# Substitutions in a minibinder against a fumarylacetoacetate hydrolase family protein

The starting design was a 63-residue minibinder that laid two helices and their connecting loop against a fumarylacetoacetate hydrolase family protein from unclassified Ignavibacteria. All structures here, and all gains, losses and ties in binding, were computed rather than measured.

Target sequence: MQTVKIKGSEKTYSIGKVLCVGKNYLEHAKELGDAVPDKPVIFMKPASSIIFSGEKISHPKFSTSLHFETELVLIVGKTCKEVSKSQAMDFIAGYSVGLDMTLRDIQSQLKKNGHPWEMSKCFDTSTVLGEFVSTAEIDDPNNLSIKLWVNNVMRQNDNTSSMIYNVESIFEYLSTYFTLEEGDIIFTGTPPGVGEVKIGDKLKAEIESVSTIFTEIA

Starting design: DEKREELRELISEMSIKADVWSEVLQEIVENPKYSEEFAALIAENFAVLMDRYLKLILKVLKR

Co-folded model of the target and the binder:
Amino acid sequence: MQTVKIKGSEKTYSIGKVLCVGKNYLEHAKELGDAVPDKPVIFMKPASSIIFSGEKISHPKFSTSLHFETELVLIVGKTCKEVSKSQAMDFIAGYSVGLDMTLRDIQSQLKKNGHPWEMSKCFDTSTVLGEFVSTAEIDDPNNLSIKLWVNNVMRQNDNTSSMIYNVESIFEYLSTYFTLEEGDIIFTGTPPGVGEVKIGDKLKAEIESVSTIFTEIA
Amino acid sequence: DEKREELRELISEMSIKADVWSEVLQEIVENPKYSEEFAALIAENFAVLMDRYLKLILKVLKR
Repeated sequence: MQTVKIKGSEKTYSIGKVLCVGKNYLEHAKELGDAVPDKPVIFMKPASSIIFSGEKISHPKFSTSLHFETELVLIVGKTCKEVSKSQAMDFIAGYSVGLDMTLRDIQSQLKKNGHPWEMSKCFDTSTVLGEFVSTAEIDDPNNLSIKLWVNNVMRQNDNTSSMIYNVESIFEYLSTYFTLEEGDIIFTGTPPGVGEVKIGDKLKAEIESVSTIFTEIA
Repeated sequence: DEKREELRELISEMSIKADVWSEVLQEIVENPKYSEEFAALIAENFAVLMDRYLKLILKVLKR
């Protein structure tokens, strides 16, 4: 059972579902050559894929193109269903920075064939989480700097205000289709600048006022 | 100088965002696949993004 704590709190959350929103930044959709989706694109990652800052990402031997994707991450604080946008913040307990590691060669083929994305998204170590901070520490999750460096070279540099669907909209949408349970994790999408990493590369991912991930490809 | 370089970077970032977002908004408006509600969402987000850059630029200019 994977667990997390929010900084400064004794409460431990058992991680449940990891729900992910794809193509939630216009420039990211365009850099991949994808049409802008007119509804949130949703997929899941298993809890078995989770590692934390300081642990290493294992490059699968069956892929030749492993990409980083830095994302604002939410943790659900109270079990809920059919939550309105205006109520959404009452149910979010905290934020983190996350890496939605993606096998781009495999994802491209899956997208071309209209197949589910699990084989490109759900491999071991594909979900990297930083430290979680309380929502009380963050005035507006929809206006935070989001950055990633590979070997000290900046590759992503954007702001969560560029999301097509903001935090409240994502939460409302997901809670319409799923019971969101305490400890569920939500990845909110990645900005442009995604790219390939190789074994030996060192990654730093940071969201302003939230947290920082340090990791390495092995 | 530092102030002028900071302004140049902000204006450059704003210009890039403006080009992409205006192109996308036009594509959405022209394509009947997209609802007027979705087009309005994109236009609203575009306005918020541009406002953020303009406020940052003004803050630097007023220092």

On binder helix 1, V20, W21 and V24 covered a target helix bearing L26, E27 and K30. Binder K17 formed salt bridges with target E27 and D158, while binder E23 and E27 paired with target K30. Binder Y34, in the loop, and F38, on helix 2, met target V36 and D38. Further along helix 2, L41, N45 and R52 reached target Y165, I164 and N159, respectively.

Each candidate was built on the baseline, the best design up to that point, and compared with it.

## 1. I16H

In our computational screen, I16H was predicted to strengthen binding. On helix 1, isoleucine had only grazed target E27, whereas histidine hydrogen-bonded to it. A polar partner probably suited the carboxylate better than a hydrocarbon did. This candidate became the baseline.

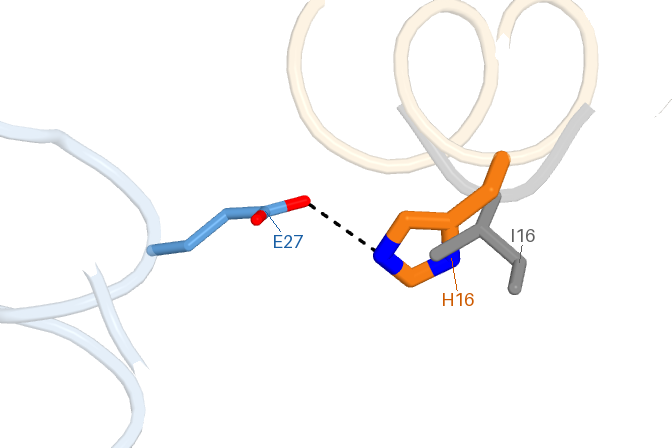
I16H beside target E27, with the old side chain in gray, the new one in orange and the target in blue. These views use one predicted model apiece and draw its polar contacts as dashes; some don't hold up in repeat predictions, and the text doesn't count them.

## 2. F38N

The expectation from modelling was that F38N weakened binding greatly. Phenylalanine had rested against target V36 and D38. Asparagine instead hydrogen-bonded to target Y165 and the D38 backbone, while binder Y34 lost its hold on the target loop and binder V24 left target K30. The new bonds apparently could not replace the ring's packing, and F38 stayed.

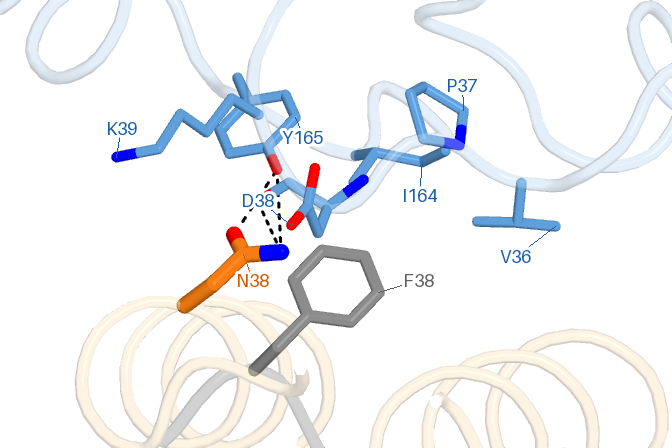
F38N with target V36, D38 and Y165.

## 3. K17Y

K17Y, when placed in the baseline, shifted predicted binding unfavorably. Tyrosine hydrogen-bonded to target D158 and S162 but gave up lysine's salt bridges to target E27 and D158. A positive charge seemed to matter between these two acids, so K17 was retained.

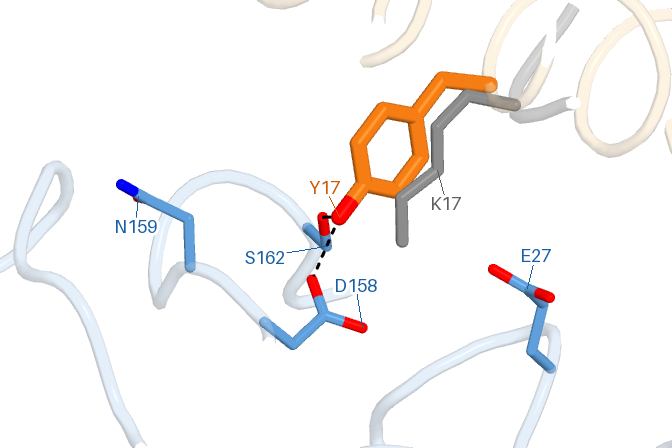
K17Y with target E27, D158 and S162.

## 4. L41W

The screen predicted weaker binding for L41W. Tryptophan preserved leucine's contact with target Y165 and added a hydrogen bond to the backbone of target I164, so the contacts did not explain the decline. The baseline kept L41.

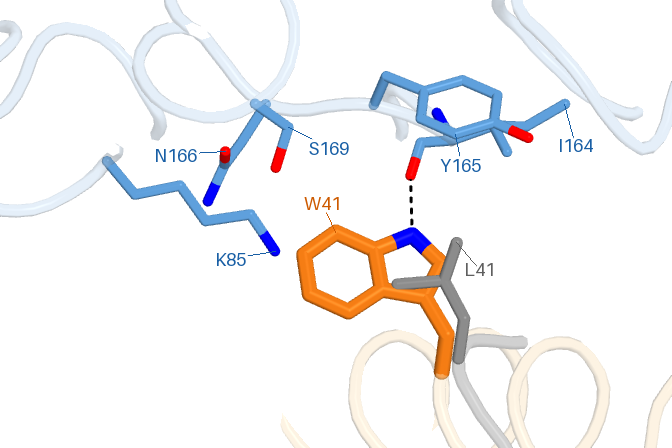
L41W near target I164, Y165 and N166.

## 5. H16K+F38D

H16K+F38D was expected to weaken binding sharply. Lysine lost histidine's hydrogen bond to target E27 and found no lasting partner. Aspartate gave up the ring's packing and only brushed target D38, another acid. Either substitution could have contributed, and neither was kept.

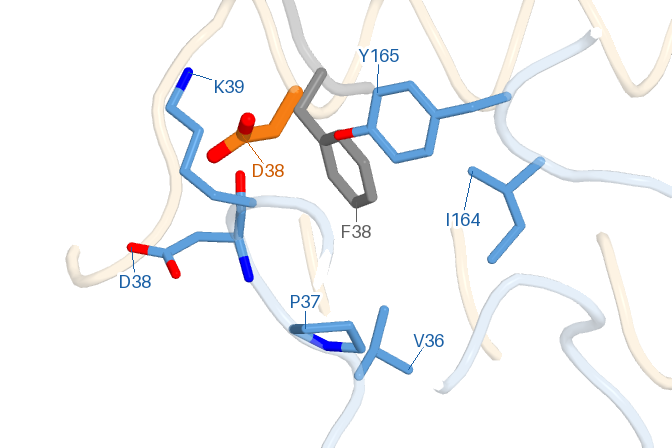
F38D with target V36, P37 and D38.

## 6. F38V+R52Y

Placed in the baseline, F38V+R52Y made predicted binding far weaker. Beforehand, binder F38 had lain against the target loop, and binder R52 had formed a salt bridge with target D140 and contacted N142, N143 and S161. The candidate could not be positioned reliably on the target, leaving no new contacts to interpret. Both substitutions were dropped.

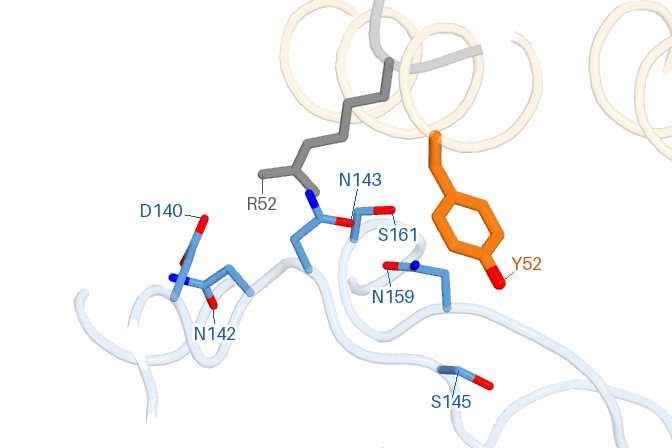
R52Y with target D140, N142, N143 and S161.

## 7. F38W

In our computations, F38W weakened binding. Tryptophan covered target V36, P37 and D38 and hydrogen-bonded to the D38 backbone, while binder V24 traded target K30 for V36. The larger ring may have nudged the binder out of place despite its added contacts. F38 remained.

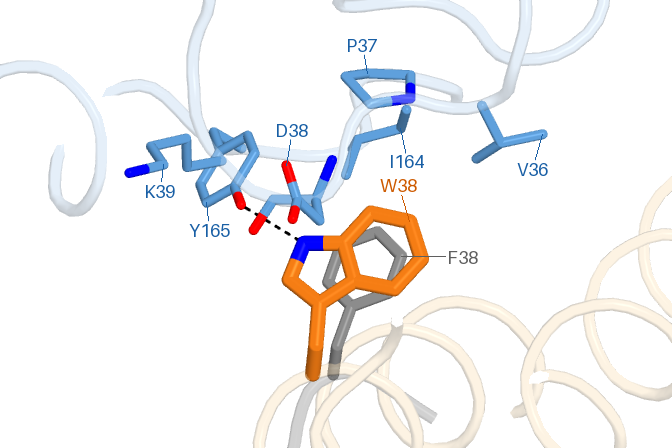
F38W beside target V36, P37 and D38.

## 8. K17H

The prediction for K17H was weaker binding. Histidine hydrogen-bonded to target E27, but the salt bridges and the bond to target S162 disappeared. Shorter than lysine and mostly neutral, it was probably ill suited to spanning the two acids. It was not carried forward.

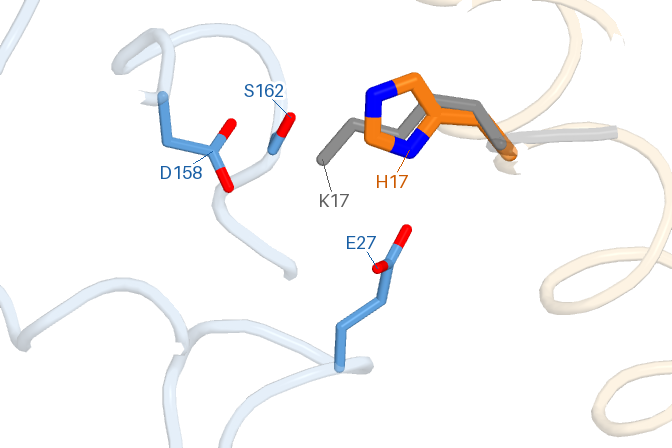
K17H with target E27, D158 and S162.

## 9. N45R+L49M

N45R+L49M, added to the baseline, shifted modelled binding favorably. On helix 2, arginine lay against target I164, replacing asparagine's hydrogen bond to that residue's backbone. Methionine settled against target S162, which leucine had hardly reached, while binder W21 lost contact with it. The longer side chains may have fitted this loop more closely, though their separate effects were not resolved. Both entered the baseline.

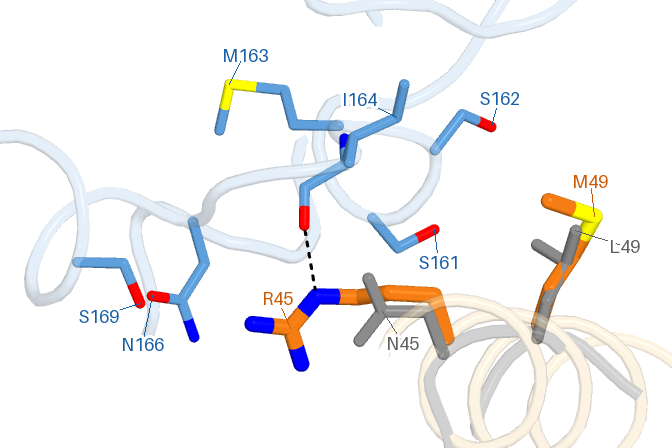
N45R+L49M along target S161, S162, M163 and I164.

## 10. R45K

Our screen predicted that R45K reduced binding. Lysine kept the contact with target I164 and added hydrogen bonds to the backbone of target S161 and M163. These contacts gave no clear reason for the loss, but positive charge alone appeared insufficient here. R45 stayed.

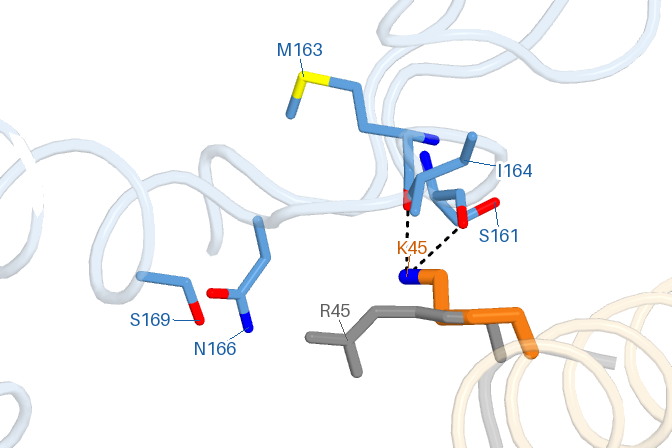
R45K with target S161, M163 and I164.

## 11. V24A+F38I

V24A+F38I was expected to leave binding about unchanged. Alanine still touched target L26 but no longer K30, and isoleucine only skimmed target P37, D38 and Y165. Binder I28 and Y34 gained packing against target V36, and binder W21 against target S162, which may have compensated. The baseline did not change.

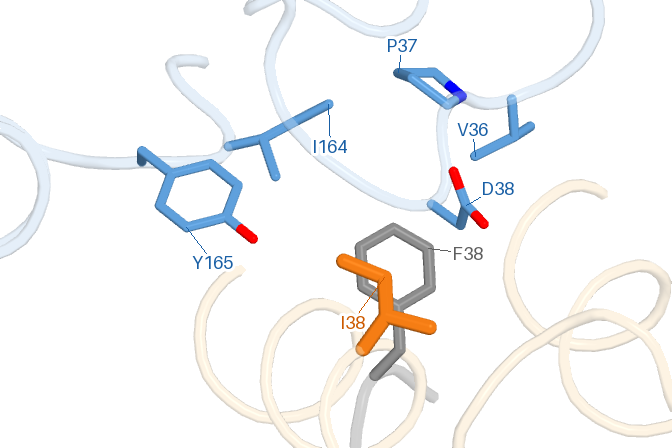
F38I near target P37, D38 and Y165.

## 12. Y34L

Introducing Y34L into the baseline lowered predicted binding. Leucine still leaned on target D38 but lost tyrosine's hydrogen bond to the backbone of target V36. That bond probably helped fasten the binder's loop to the target's, so Y34 was kept.

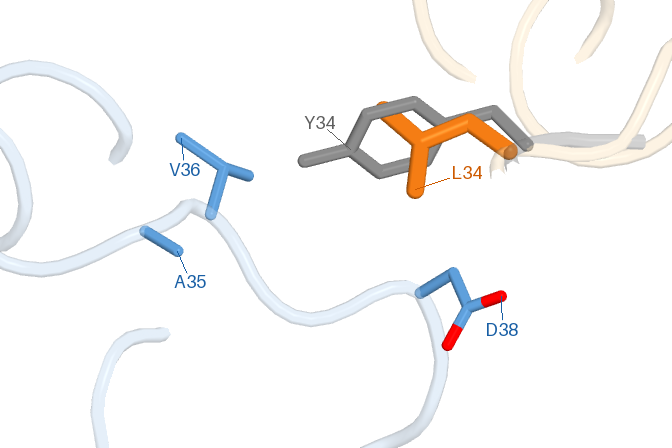
Y34L with target A35, V36 and D38.

## 13. F38E

In the screen, F38E was predicted to weaken binding severely. Of the ring's contacts with target V36, P37 and D38, glutamate kept only the last, bringing two negative charges together. Binder I42 also parted from target I164. Repulsion and lost packing were the likely causes, and the substitution was discarded.

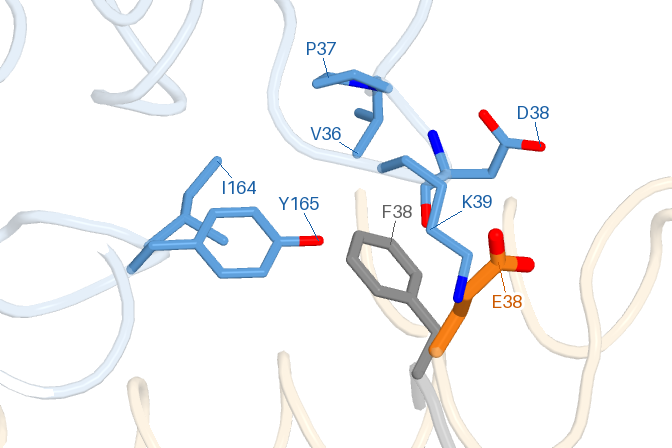
F38E with target V36, P37 and D38.

## 14. M49V

Modelling suggested that M49V strengthened binding. Both side chains sat against target S162, and the salt bridge between binder E27 and target K30 returned. Compact valine may have made the same contact with less loss of flexibility, although the local contacts did not settle this. V49 joined the baseline.

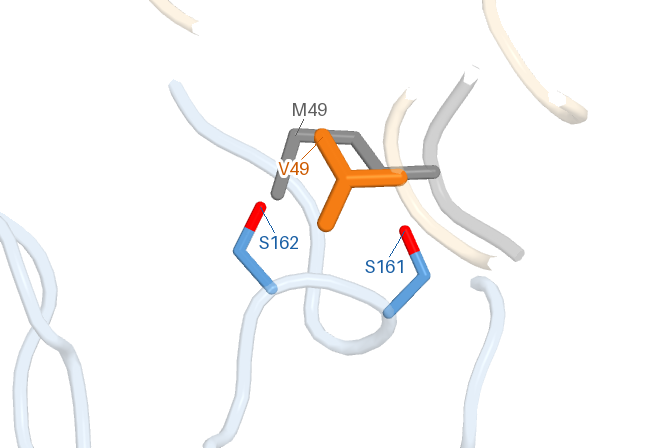
M49V beside target S161 and S162.

## 15. W21I+R45N

W21I+R45N, when placed in the baseline, moved computed binding in the weaker direction. Isoleucine maintained tryptophan's contact with target L26. In this baseline, binder R45 had lain against target I164 and hydrogen-bonded to the backbone of S161, M163 and I164. Asparagine bonded to the backbone of target S162 and M163 but left I164. Reduced bulk at either position could have been responsible, and neither substitution was kept.

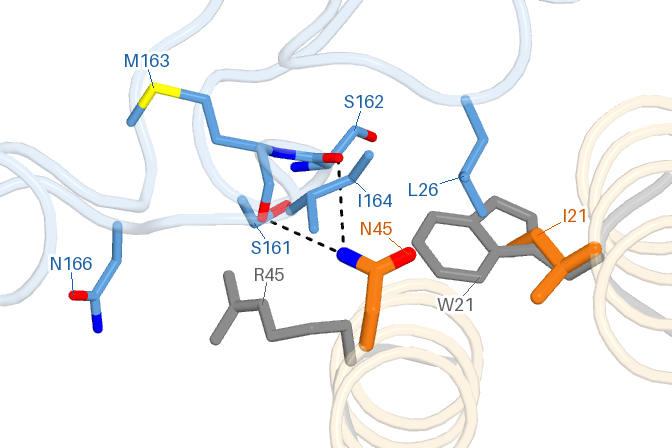
W21I+R45N with target L26, S162, M163 and I164.

## 16. W21I+R45M

The screen predicted a loss of binding for W21I+R45M. Both new side chains touched target L26, but methionine could not supply arginine's hydrogen bonds to the target backbone, and binder V49 lost target S162. The missing bonds were a plausible cause, though W21I was never tested alone. The baseline stood.

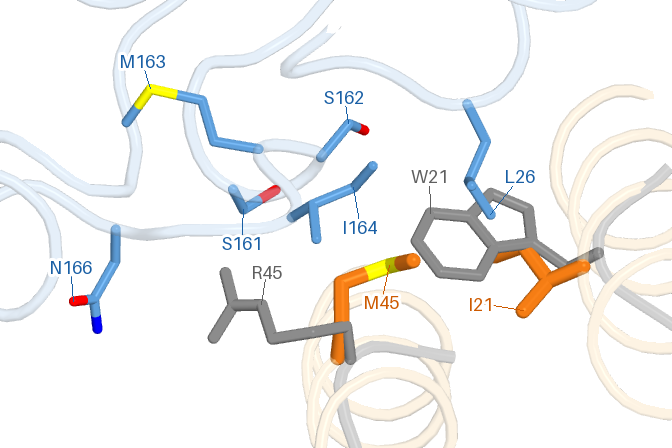
W21I+R45M with target L26, S161, M163 and I164.

## 17. V20F+R52Y

V20F+R52Y was expected to weaken binding greatly. Valine had touched only target E27, whereas phenylalanine spread over L26, E27 and K30, and binder V24 lost its contact with K30. Tyrosine scarcely reached target N143 or N159, the latter having been arginine's partner. Crowding on helix 1, loss of the arginine or both may have been responsible. The pair was dropped.

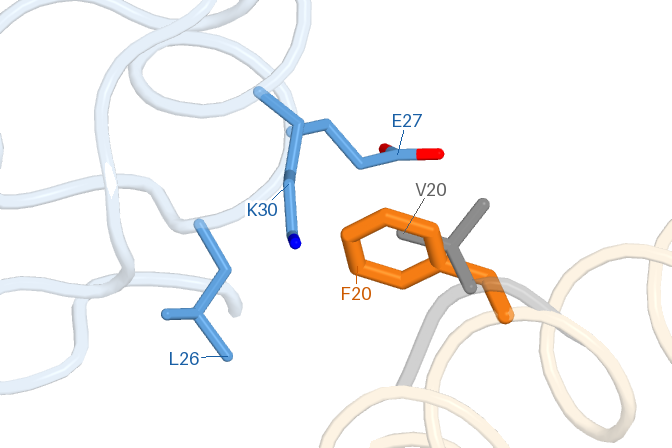
V20F with target L26, E27 and K30.

## The final design and what the target favored

Candidate 14 was the best overall. It carried I16H+N45R+L49V relative to the start, had a confidently modelled interface and was predicted to bind far better.

Final design: DEKREELRELISEMSHKADVWSEVLQEIVENPKYSEEFAALIAERFAVVMDRYLKLILKVLKR

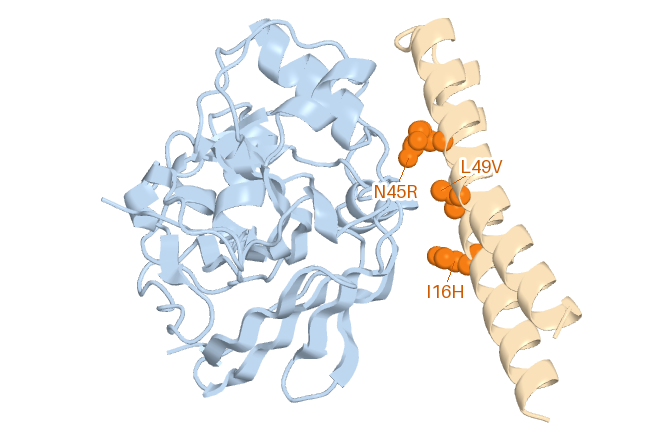
The final complex, with the target in pale blue, the binder in pale orange and the side chains that differ from the start as orange spheres.

On binder helix 1, the predictions favored a hydrogen-bonding histidine at 16 and a positive lysine at 17, facing the target's acids. Hydrophobic V20, W21 and V24 covered the target helix, and binder E23 and E27 paired with target K30, although none of these was varied alone.

Against the target loop from V36 to D38, they favored a hydrogen-bonding tyrosine at binder position 34 and phenylalanine at 38, with isoleucine tolerated there alongside V24A. Along target N159 to Y165, the preferred binder combination was leucine at 41, arginine reaching the target backbone at 45, compact valine at 49 and arginine at 52, the last varied only in pairs.

The predictions argued most strongly against polar or acidic side chains at binder position 38. They also disfavored neutral replacements at 17 and tryptophan at 38 or 41, even where these brought new hydrogen bonds.